# A minibinder for a Rhodococcus tail assembly chaperone

The target is a tail assembly chaperone from Rhodococcus sp. D2-41, or possibly one domain of it. Its binding site spans several helices and the loops beside them, mixing nonpolar side chains with acidic ones.

Target sequence: MAVQKKARTAKPVIARELALEDFEEQALDALGSVPGITLILKTGEKVTIPHPMLVDDERQEVIERVQSGKDLDIKKVEVTDEDGNVTVEEVLGDTIDGEPAGAFSKRLALAILGEADYATFAAGGGKSGHVVLAWRTLTEGMDPKASN

The starting binder, a helical protein of 64 residues: MRLTAEQKMALYPLFRKFIRMQGFEARRTGRASPAVREILAWLVEVVEDDEERREYQSLLRRIQ

This is the structural model for those sequences.
């Protein structure tokens, strides 16, 4: 005996206009994820870490500069080949404009949050590792496989 | 929840932007989440630009 399945209540598909935030939320919901993680700081203040897919273009450019090491000064290092010959190679150093670059995780967290939110975050007891963990958590919650 | 082919194409620009950032992380660590790997594999299938496709293929070979 065949059992007739209940039709799902469909969202209004005839709507031709959506607020941008509603579209982004719907896209992430379809992927099984959320638009961000809001952390409640020791001060009671809140900072939201956005899902990587929802980072705006300007912020993404800043993040990518950190990720690629584009701002790192070049330094010269000696490399010895298997024959004992010493050559000089250029590699990414650990300074930016002659100053220590600082930890990668901190530079990344600063790029993700921006200066103002990072200052609030750090003053409230936030650590750069919290930001990295939040990004990883958001990414691992995604399920991009097609529904058939 | 799962995505249809139509839904994936609607998200195509977002997936490309996302993979740019995740690609840097994957190159740095040698690792990527299952979701990142699946999006990357899908992009290899659908991207029209051969140079971009080769970039995605190269990245897939480098990660776990």
């Amino acid at each position: 005996m065949a059992v007739q399945k209940k039709a799902r209540t469909a969202k209004p598909v005839i709507a031709r206009e959506l607020a941008l935030e509603d579209f982004e939320e719907q896209a992430l919901d379809a992927l099984g994820s959320v638009p961000g993680i809001t952390l409640i700081l020791k001060t009671g203040e809140k900072v939201t870490i956005p899902h990587p897919m929802l980072v705006d273009d300007e912020r993404q450019e800043v993040i990518e500069r950190v990720q690629s090491g584009k701002d790192l000064d070049i330094k010269k290092v000696e490399v010895t080949d298997e024959d004992g010959n010493v050559t000089v190679e250029e590699v990414l150093g650990d300074t930016i404009d002659g100053e220590p670059a600082g930890a990668f995780s901190k530079r990344l967290a600063l790029a993700i949050l921006g200066e103002a939110d990072y200052a609030t975050f750090a003053a409230g007891g936030g650590k750069s590792g919290h930001v990295v963990l939040a990004w990883r958590t958001l990414t691992e919650g995604m399920d991009p496989k097609a529904s058939n | 929840m799962r995505l249809t082919a139509e839904q994936k194409m609607a998200l195509y620009p977002l997936f490309r932007k996302f993979i740019r950032m995740q690609g840097f992380e994957a190159r740095r660590t040698g690792r990527a989440s299952p979701a990142v790997r699946e999006i990357l594999a899908w992009l290899v299938e659908v991207v029209e630009d051969d140079e971009e496709r080769r970039e995605y293929q190269s990245l897939l070979r480098r990660i776990q």

Every structure and every change in binding described here comes from computer prediction, with nothing measured at the bench. Edits always refer to binder residues. Each variant is built on the running best and compared with it, beginning with the starting design.

## The first helix and the N-terminal loop

What happens with Lys17→Tyr + Phe24→Leu + Glu25→Gln? Computed binding drops sharply, and the binder has no reliable placement. Its Lys17 formed a salt bridge with target Asp57, while its Phe24 lay against target Glu64, Gln67 and Ser68. Tyrosine lacks the charge and leucine offers less surface, so either loss could matter.

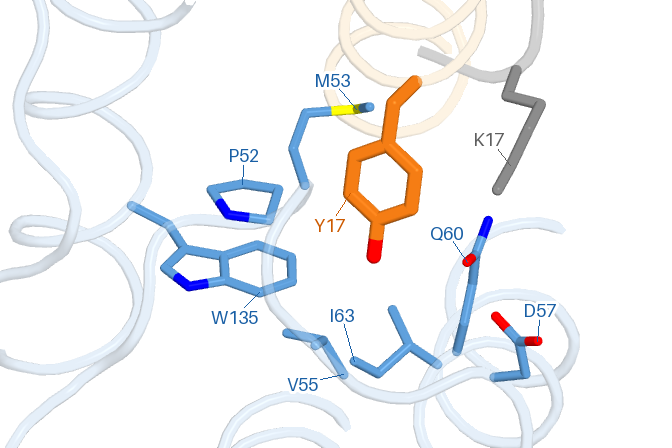
Lys17→Tyr near target Asp57 and Gln60, with the old side chain in gray, the new one in orange and target residues in blue. Each close-up shows one of several predicted models, with close polar atoms joined by dashes; the text counts only contacts that most of the models share.

How does Leu3→Gln + Phe24→Tyr + Glu38→Lys compare? It comes out about level in the prediction, and the running best stays. The binder shifts, and position 3 gives up its contacts with target Ala30, Leu31 and Ala146. Tyr24 keeps the old ring's partners, and Lys38 gains a salt bridge to target Asp143. Gains and losses may cancel.

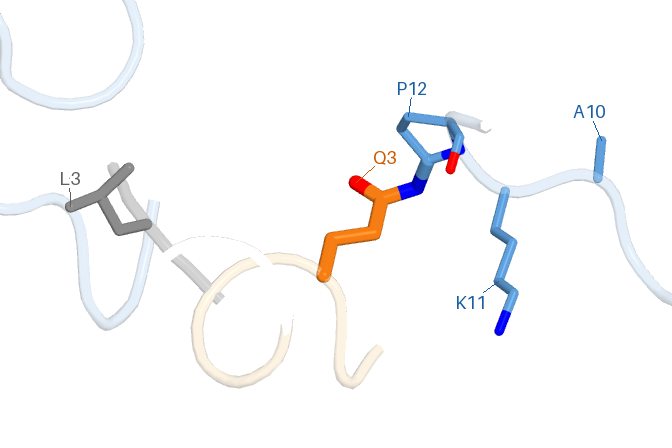
Leu3→Gln near target Ala10, Lys11 and Pro12, with the old binder laid onto the new pose.

What about Arg2→Lys + Leu14→Thr + Glu25→Asn? This variant underperforms in silico. Lys2 lacks the arginine's contact with target Ala146, and Asn25 loses a faint touch on target Gln67. Thr14 still meets target Met53, but a smaller, more polar side chain probably covers that methionine less well. A new contact between binder Phe18 and target His51 is not enough to compensate.

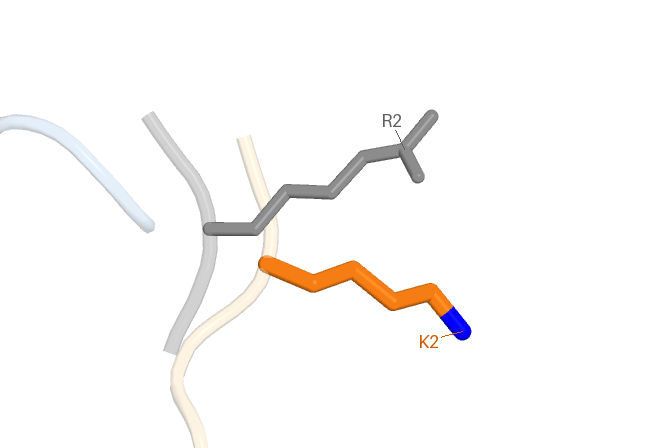
Arg2→Lys, with the old binder laid onto the new pose and no target residue near enough to draw.

## Around target Glu64, Gln67 and Thr139

Where does Arg2→Ile + Arg20→Lys + Phe24→Thr lead? It falls far behind in the prediction, with no dependable pose. Binder Arg20 both lay against target Glu64 and paired with its charge. Lysine stays positive but lacks arginine's flat, hydrogen-bonding tip, and threonine replaces little of the ring at 24. Together they may undermine this side of the interface.

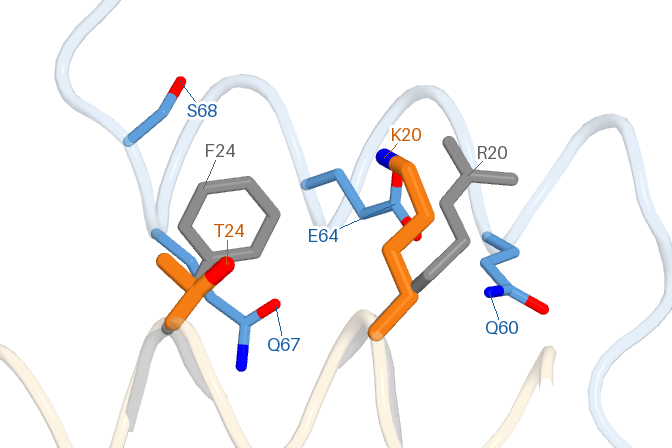
Phe24→Thr and Arg20→Lys near target Glu64, Gln67 and Ser68, with the variant laid onto the earlier pose.

What follows from Lys8→Val + Gln22→Leu + Arg28→Ala? Computed binding goes down steeply, and the docking becomes uncertain. Binder Lys8 had no lasting contact, Gln22 only brushed target Pro52 and Thr139, and Arg28 rested on target Phe104. Such modest contacts do not readily explain so large a fall.

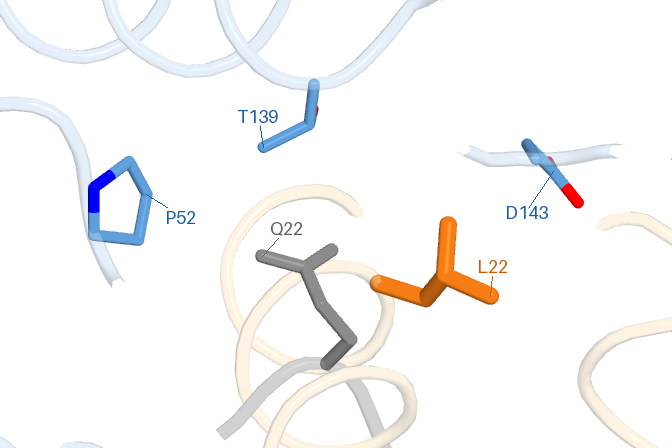
Gln22→Leu beside target Pro52, Thr139 and Asp143.

And Arg20→Ser + Gln22→Tyr + Glu38→Met? The variant underperforms badly in silico and finds no settled position. Serine cannot reproduce the salt bridge to target Glu64, and tyrosine adds bulk where the binder's Gln22 just reached the target. Binder Glu38 only grazed target Pro144 and Lys145, so the other two edits are likelier causes.

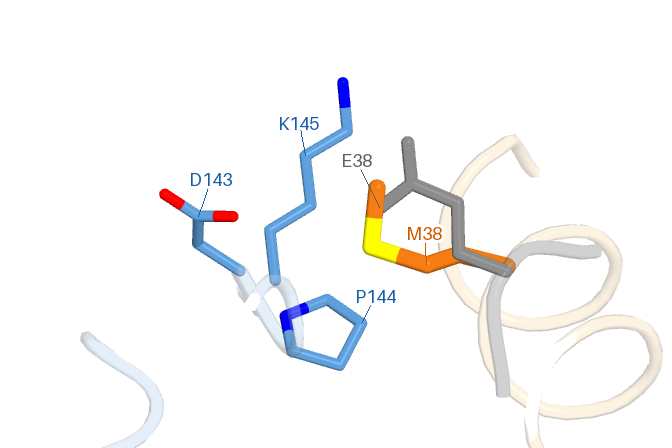
Glu38→Met near target Asp143, Pro144 and Lys145, with the variant laid onto the earlier pose.

## Around target Ala27, Leu31 and Met53

How does Leu11→Tyr + Lys17→His + Glu38→Trp fare? It comes out behind in the prediction, despite several new contacts. Tyr11 adds target Phe23 to Ala27, and Trp38 rests on target Pro144. His17 touches target Met53 and hydrogen-bonds to target Gln60 and the Val55 backbone, but the salt bridge to Asp57 is gone. That charge pair may be worth more than the added packing.

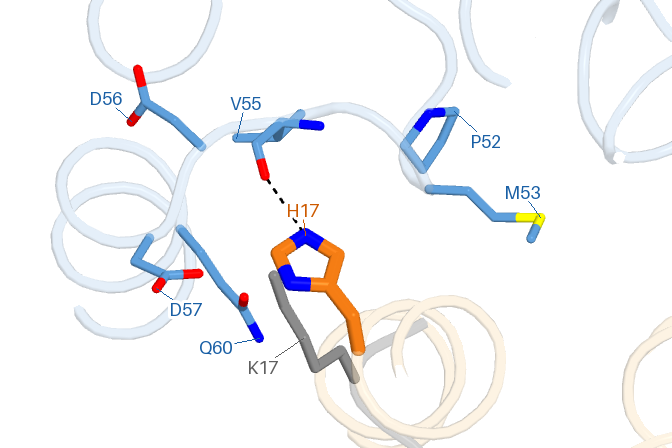
Lys17→His among target Met53, Val55, Asp57 and Gln60.

What does Leu3→Arg + Leu11→Tyr + Glu25→Asp do? Computed binding falls a long way, leaving no trustworthy pose. Tyr11 was compatible with docking in the previous variant, which turns suspicion toward the other edits. Arg3 brings a charge to where leucine met target Ala30 and Leu31, and aspartate at 25 tends to weaken a helix.

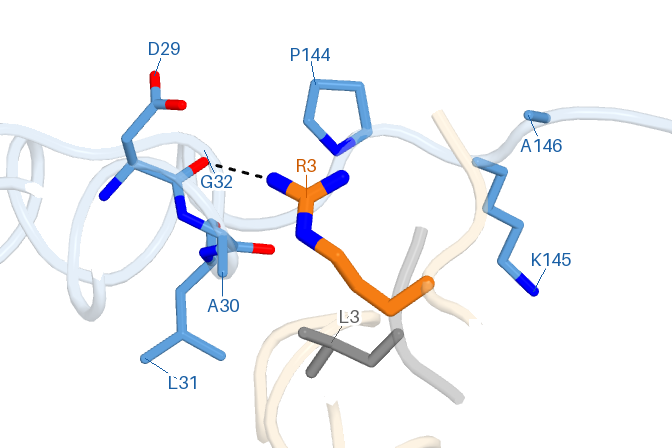
Leu3→Arg near target Ala30, Leu31 and Ala146.

What is the result of Leu3→Ile + Phe15→Ser + Phe18→Leu? A large loss in computed binding, with the placement unresolved. Binder Phe15 covered target Leu31 and Met53, and Phe18 covered target Pro52, Met53 and Met142. Aromatic rings fit well against proline and methionine, so removing both probably strips this patch of much of its cover.

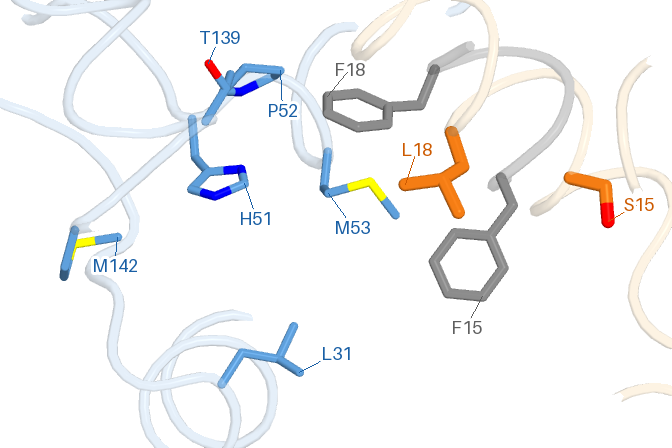
Phe18→Leu and Phe15→Ser facing target Leu31, Pro52, Met53 and Met142.

How about Leu11→Lys + Phe15→Trp + Phe18→Met? This one also lands far behind in the prediction, without a credible pose. Positions 15 and 18 stay hydrophobic but change shape, which may spoil their fit around target Met53. Lys11 also puts a charge where leucine met target Ala27, so shape cannot be singled out.

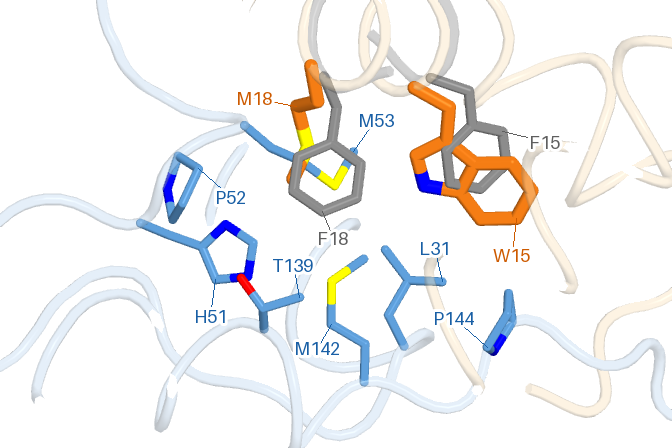
Phe18→Met and Phe15→Trp near target Leu31, Met53 and Met142, with the variant laid onto the earlier pose.

## The interface's edges and its middle

What comes of Leu3→Glu + Gln22→Arg + Phe24→Tyr? It underperforms by a wide margin in silico, and no firm pose emerges. Tyr24 kept its contacts in an earlier variant. More plausible culprits are the charge replacing leucine beside target Ala30 and Leu31, or the long arginine near target Pro52 and Thr139.

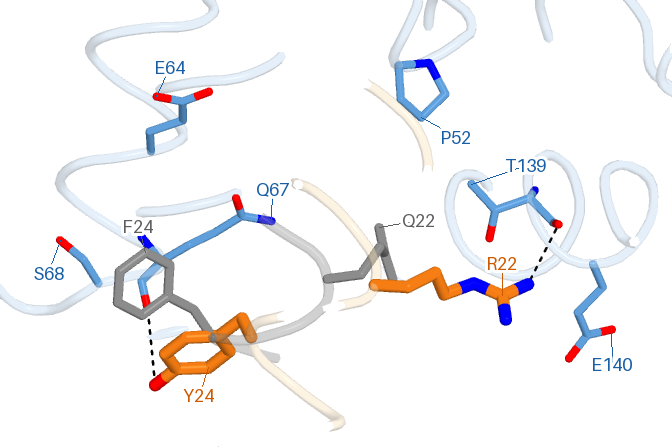
Phe24→Tyr and Gln22→Arg near target Pro52, Glu64, Gln67 and Thr139.

Where does Met1→Leu + Leu11→Gln + Phe18→Lys leave the design? Far behind in the prediction, and with no clear docking. Binder Met1 hardly reached the target, whereas Leu11 and Phe18 both met nonpolar surface. Burying a lysine among target Pro52, Met53 and Met142 would probably be especially costly.

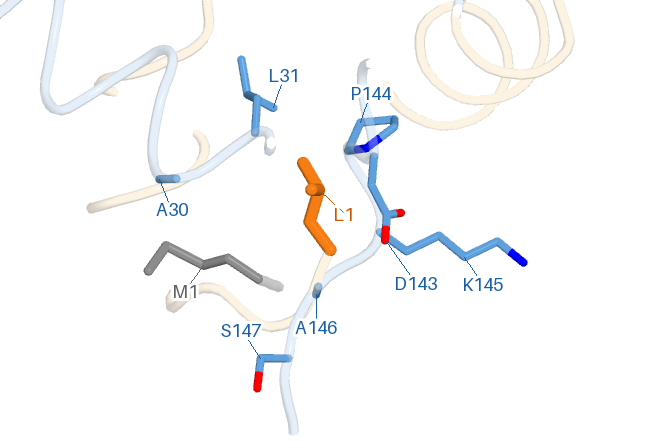
Met1→Leu near target Ala30, Asp143 and Pro144, with the variant laid onto the earlier pose.

What happens under Arg2→Tyr + Phe15→Gln + Glu38→Phe? Computed binding plunges, and the pose is indeterminate. Binder positions 2 and 38 lay at the rim, by the target's C-terminal tail. Phe15 sat on target Leu31 and Met53, where a polar amide is a poor substitute, making that edit the leading suspect.

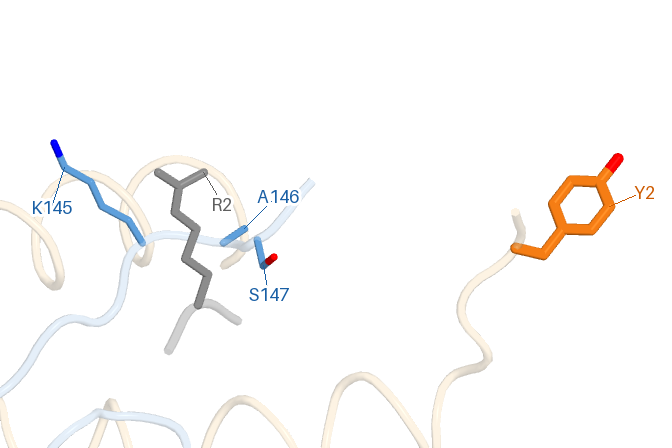
Arg2→Tyr near target Lys145, Ala146 and Ser147, with the variant laid onto the earlier pose.

And with Leu3→Glu + Leu11→Gln + Phe18→Leu? The variant underperforms heavily in silico, with no convincing placement. Polar groups replace the leucines that met target Ala27, Ala30 and Leu31, and the ring over target Pro52 and Met53 is gone. The damage may be spread along the whole nonpolar strip.

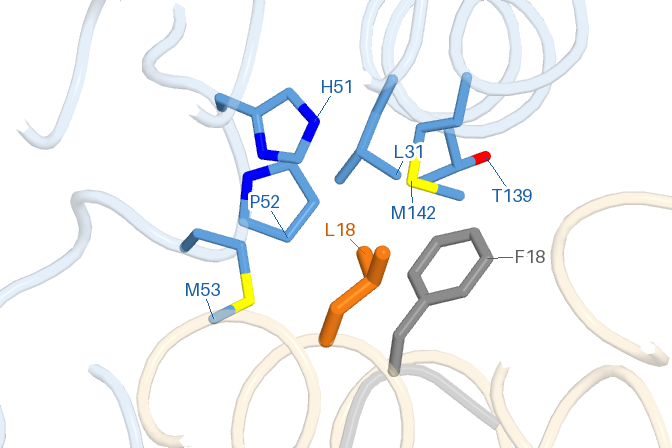
Phe18→Leu beside target Pro52, Met53 and Met142.

How does Leu3→Gln + Arg20→His + Glu25→Tyr turn out? Computed binding is much lower, and the binder's position is unclear. Gln3 appeared earlier in a variant that held level, so attention falls on the other two edits. Histidine is shorter than arginine and mostly neutral, a poor replacement in the salt bridge to target Glu64, though Tyr25 may contribute too.

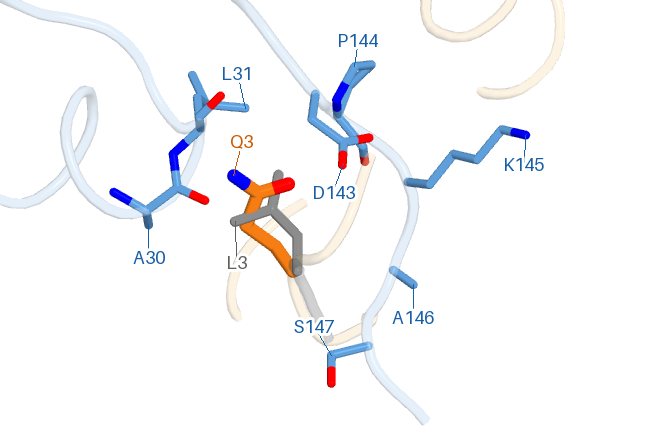
Leu3→Gln near target Ala30, Leu31 and Ala146, with the variant laid onto the earlier pose.

What of Leu3→Tyr + Gln22→Met + Ile39→Arg? It trails far behind in the prediction and yields no reliable complex. Tyrosine enlarges the side chain against target Ala30 and Leu31, while binder Gln22 and Ile39 made only glancing contacts. Arg39, near target Met142, might disturb the binder's own packing, but the contacts leave the cause open.

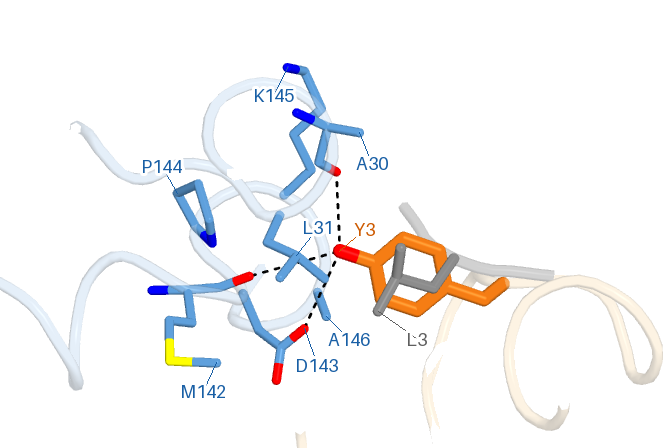
Leu3→Tyr near target Ala30, Leu31 and Pro144.

## Around target Ile63, Trp135 and the C-terminal tail

What does Lys8→His + Phe18→Tyr + Met21→Glu bring? Computed binding goes down greatly, with no well-defined pose. Binder Met21 nestled among target Pro52, Gln60, Ile63, Glu64 and Trp135. Glutamate would put a negative charge into a largely nonpolar hollow with an acidic neighbor, and the hydroxyl of Tyr18 may also be hard to accommodate.

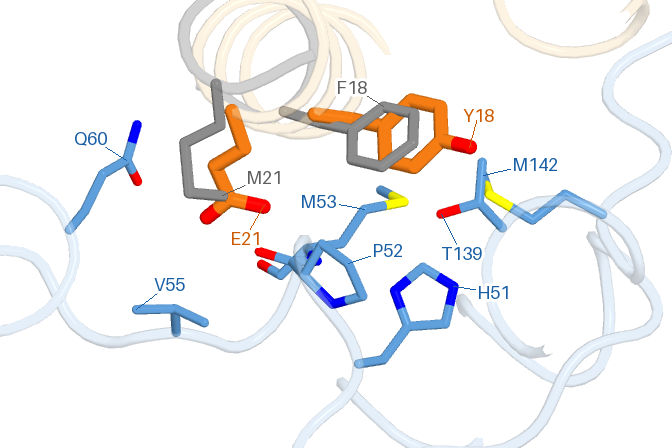
Met21→Glu and Phe18→Tyr near target Pro52, Met53 and Gln60, with the variant laid onto the earlier pose.

How does Gln7→Glu + Met21→Ile + Arg62→His perform? It outperforms in silico and becomes the running best, carrying all three edits forward. Ile21 keeps target Gln60, Ile63 and Trp135 and the backbone hydrogen bond to Gln67, but lets go of Pro52 and Glu64. Elsewhere, binder Phe18 gains target His51 and Arg2 hydrogen-bonds to the backbone of target Asp29, while Arg28 leaves target Phe104. A compact, branched side chain may suit the hollow at 21. Glu7 and His62 make no steady target contact, though indirect effects from them cannot be excluded.

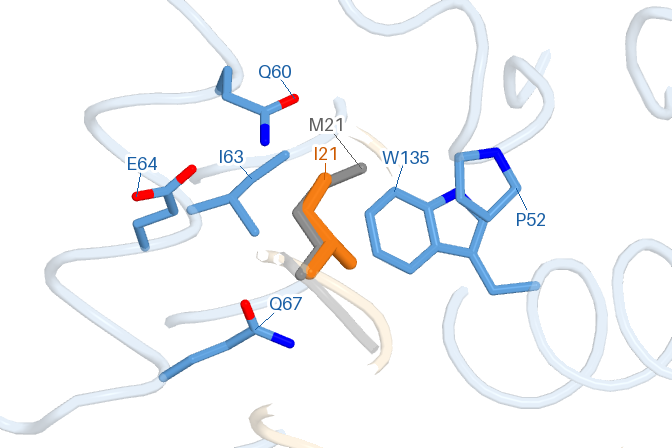
Met21→Ile among target Pro52, Gln60, Ile63 and Trp135.

What happens when Arg2→Met + Ala5→Glu + Ala26→Ile is added? Computed binding goes up, and this becomes the running best with all three edits kept. Arg2 had hydrogen-bonded to the backbone of target Asp29, Ala30 and Pro144, whereas Met2 only skims Pro144. Glu5 and Ile26 have no steady target partners. Binder Phe18 and Gln22 now both rest on target Thr139, although Arg28 comes near the like charge of target Arg136. The edited residues' own contacts do not explain the gain, which may reflect a subtle reseating of the helix.

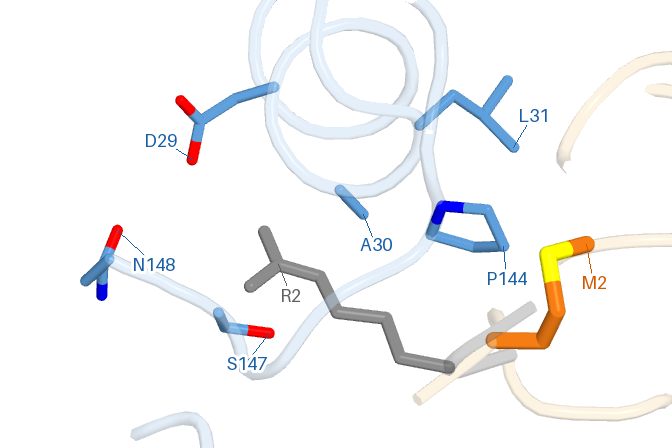
Arg2→Met near target Asp29, Ala30 and Pro144.

## What this target wants from a binder

The best design overall carries Arg2→Met + Ala5→Glu + Gln7→Glu + Met21→Ile + Ala26→Ile + Arg62→His. It comes out far ahead of the start in the prediction, and its interface is modelled with confidence.

Its sequence: MMLTEEEKMALYPLFRKFIRIQGFEIRRTGRASPAVREILAWLVEVVEDDEERREYQSLLRHIQ

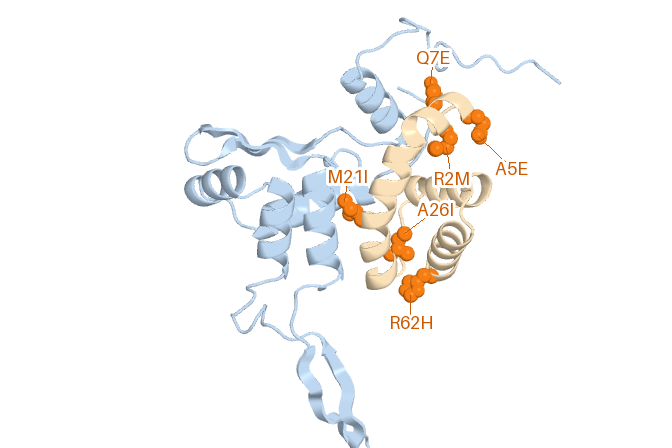
The final complex, with the target in pale blue, the binder in pale orange and side chains that differ from the start as orange spheres.

The predictions favor a nonpolar face on the binder's first helix, though no edit was tested alone. Leu11 meets target Phe23 and Ala27, Leu14 and Phe15 cover target Met53, and Phe18 spans target His51, Pro52, Met53, Thr139 and Met142. Position 21 favors a hydrophobic side chain, here isoleucine, against target Ile63 and Trp135. Position 24 appears to want an aromatic ring beside target Gln67.

Along that face, the predictions favor keeping Lys17 and Arg20 paired with target Asp57 and Glu64, and Gln22 against target Thr139. Binder Ser33, Pro34 and Ala35, never varied, add contacts around target Met142, including hydrogen bonds to its backbone.

The changes to avoid, judging by these predictions, are replacing either phenylalanine at 15 or 18, putting charge into the nonpolar patches, and giving up either salt bridge. Extra contacts alone do not guarantee higher computed binding, and both improvements came in variants that left those rings and salt bridges in place.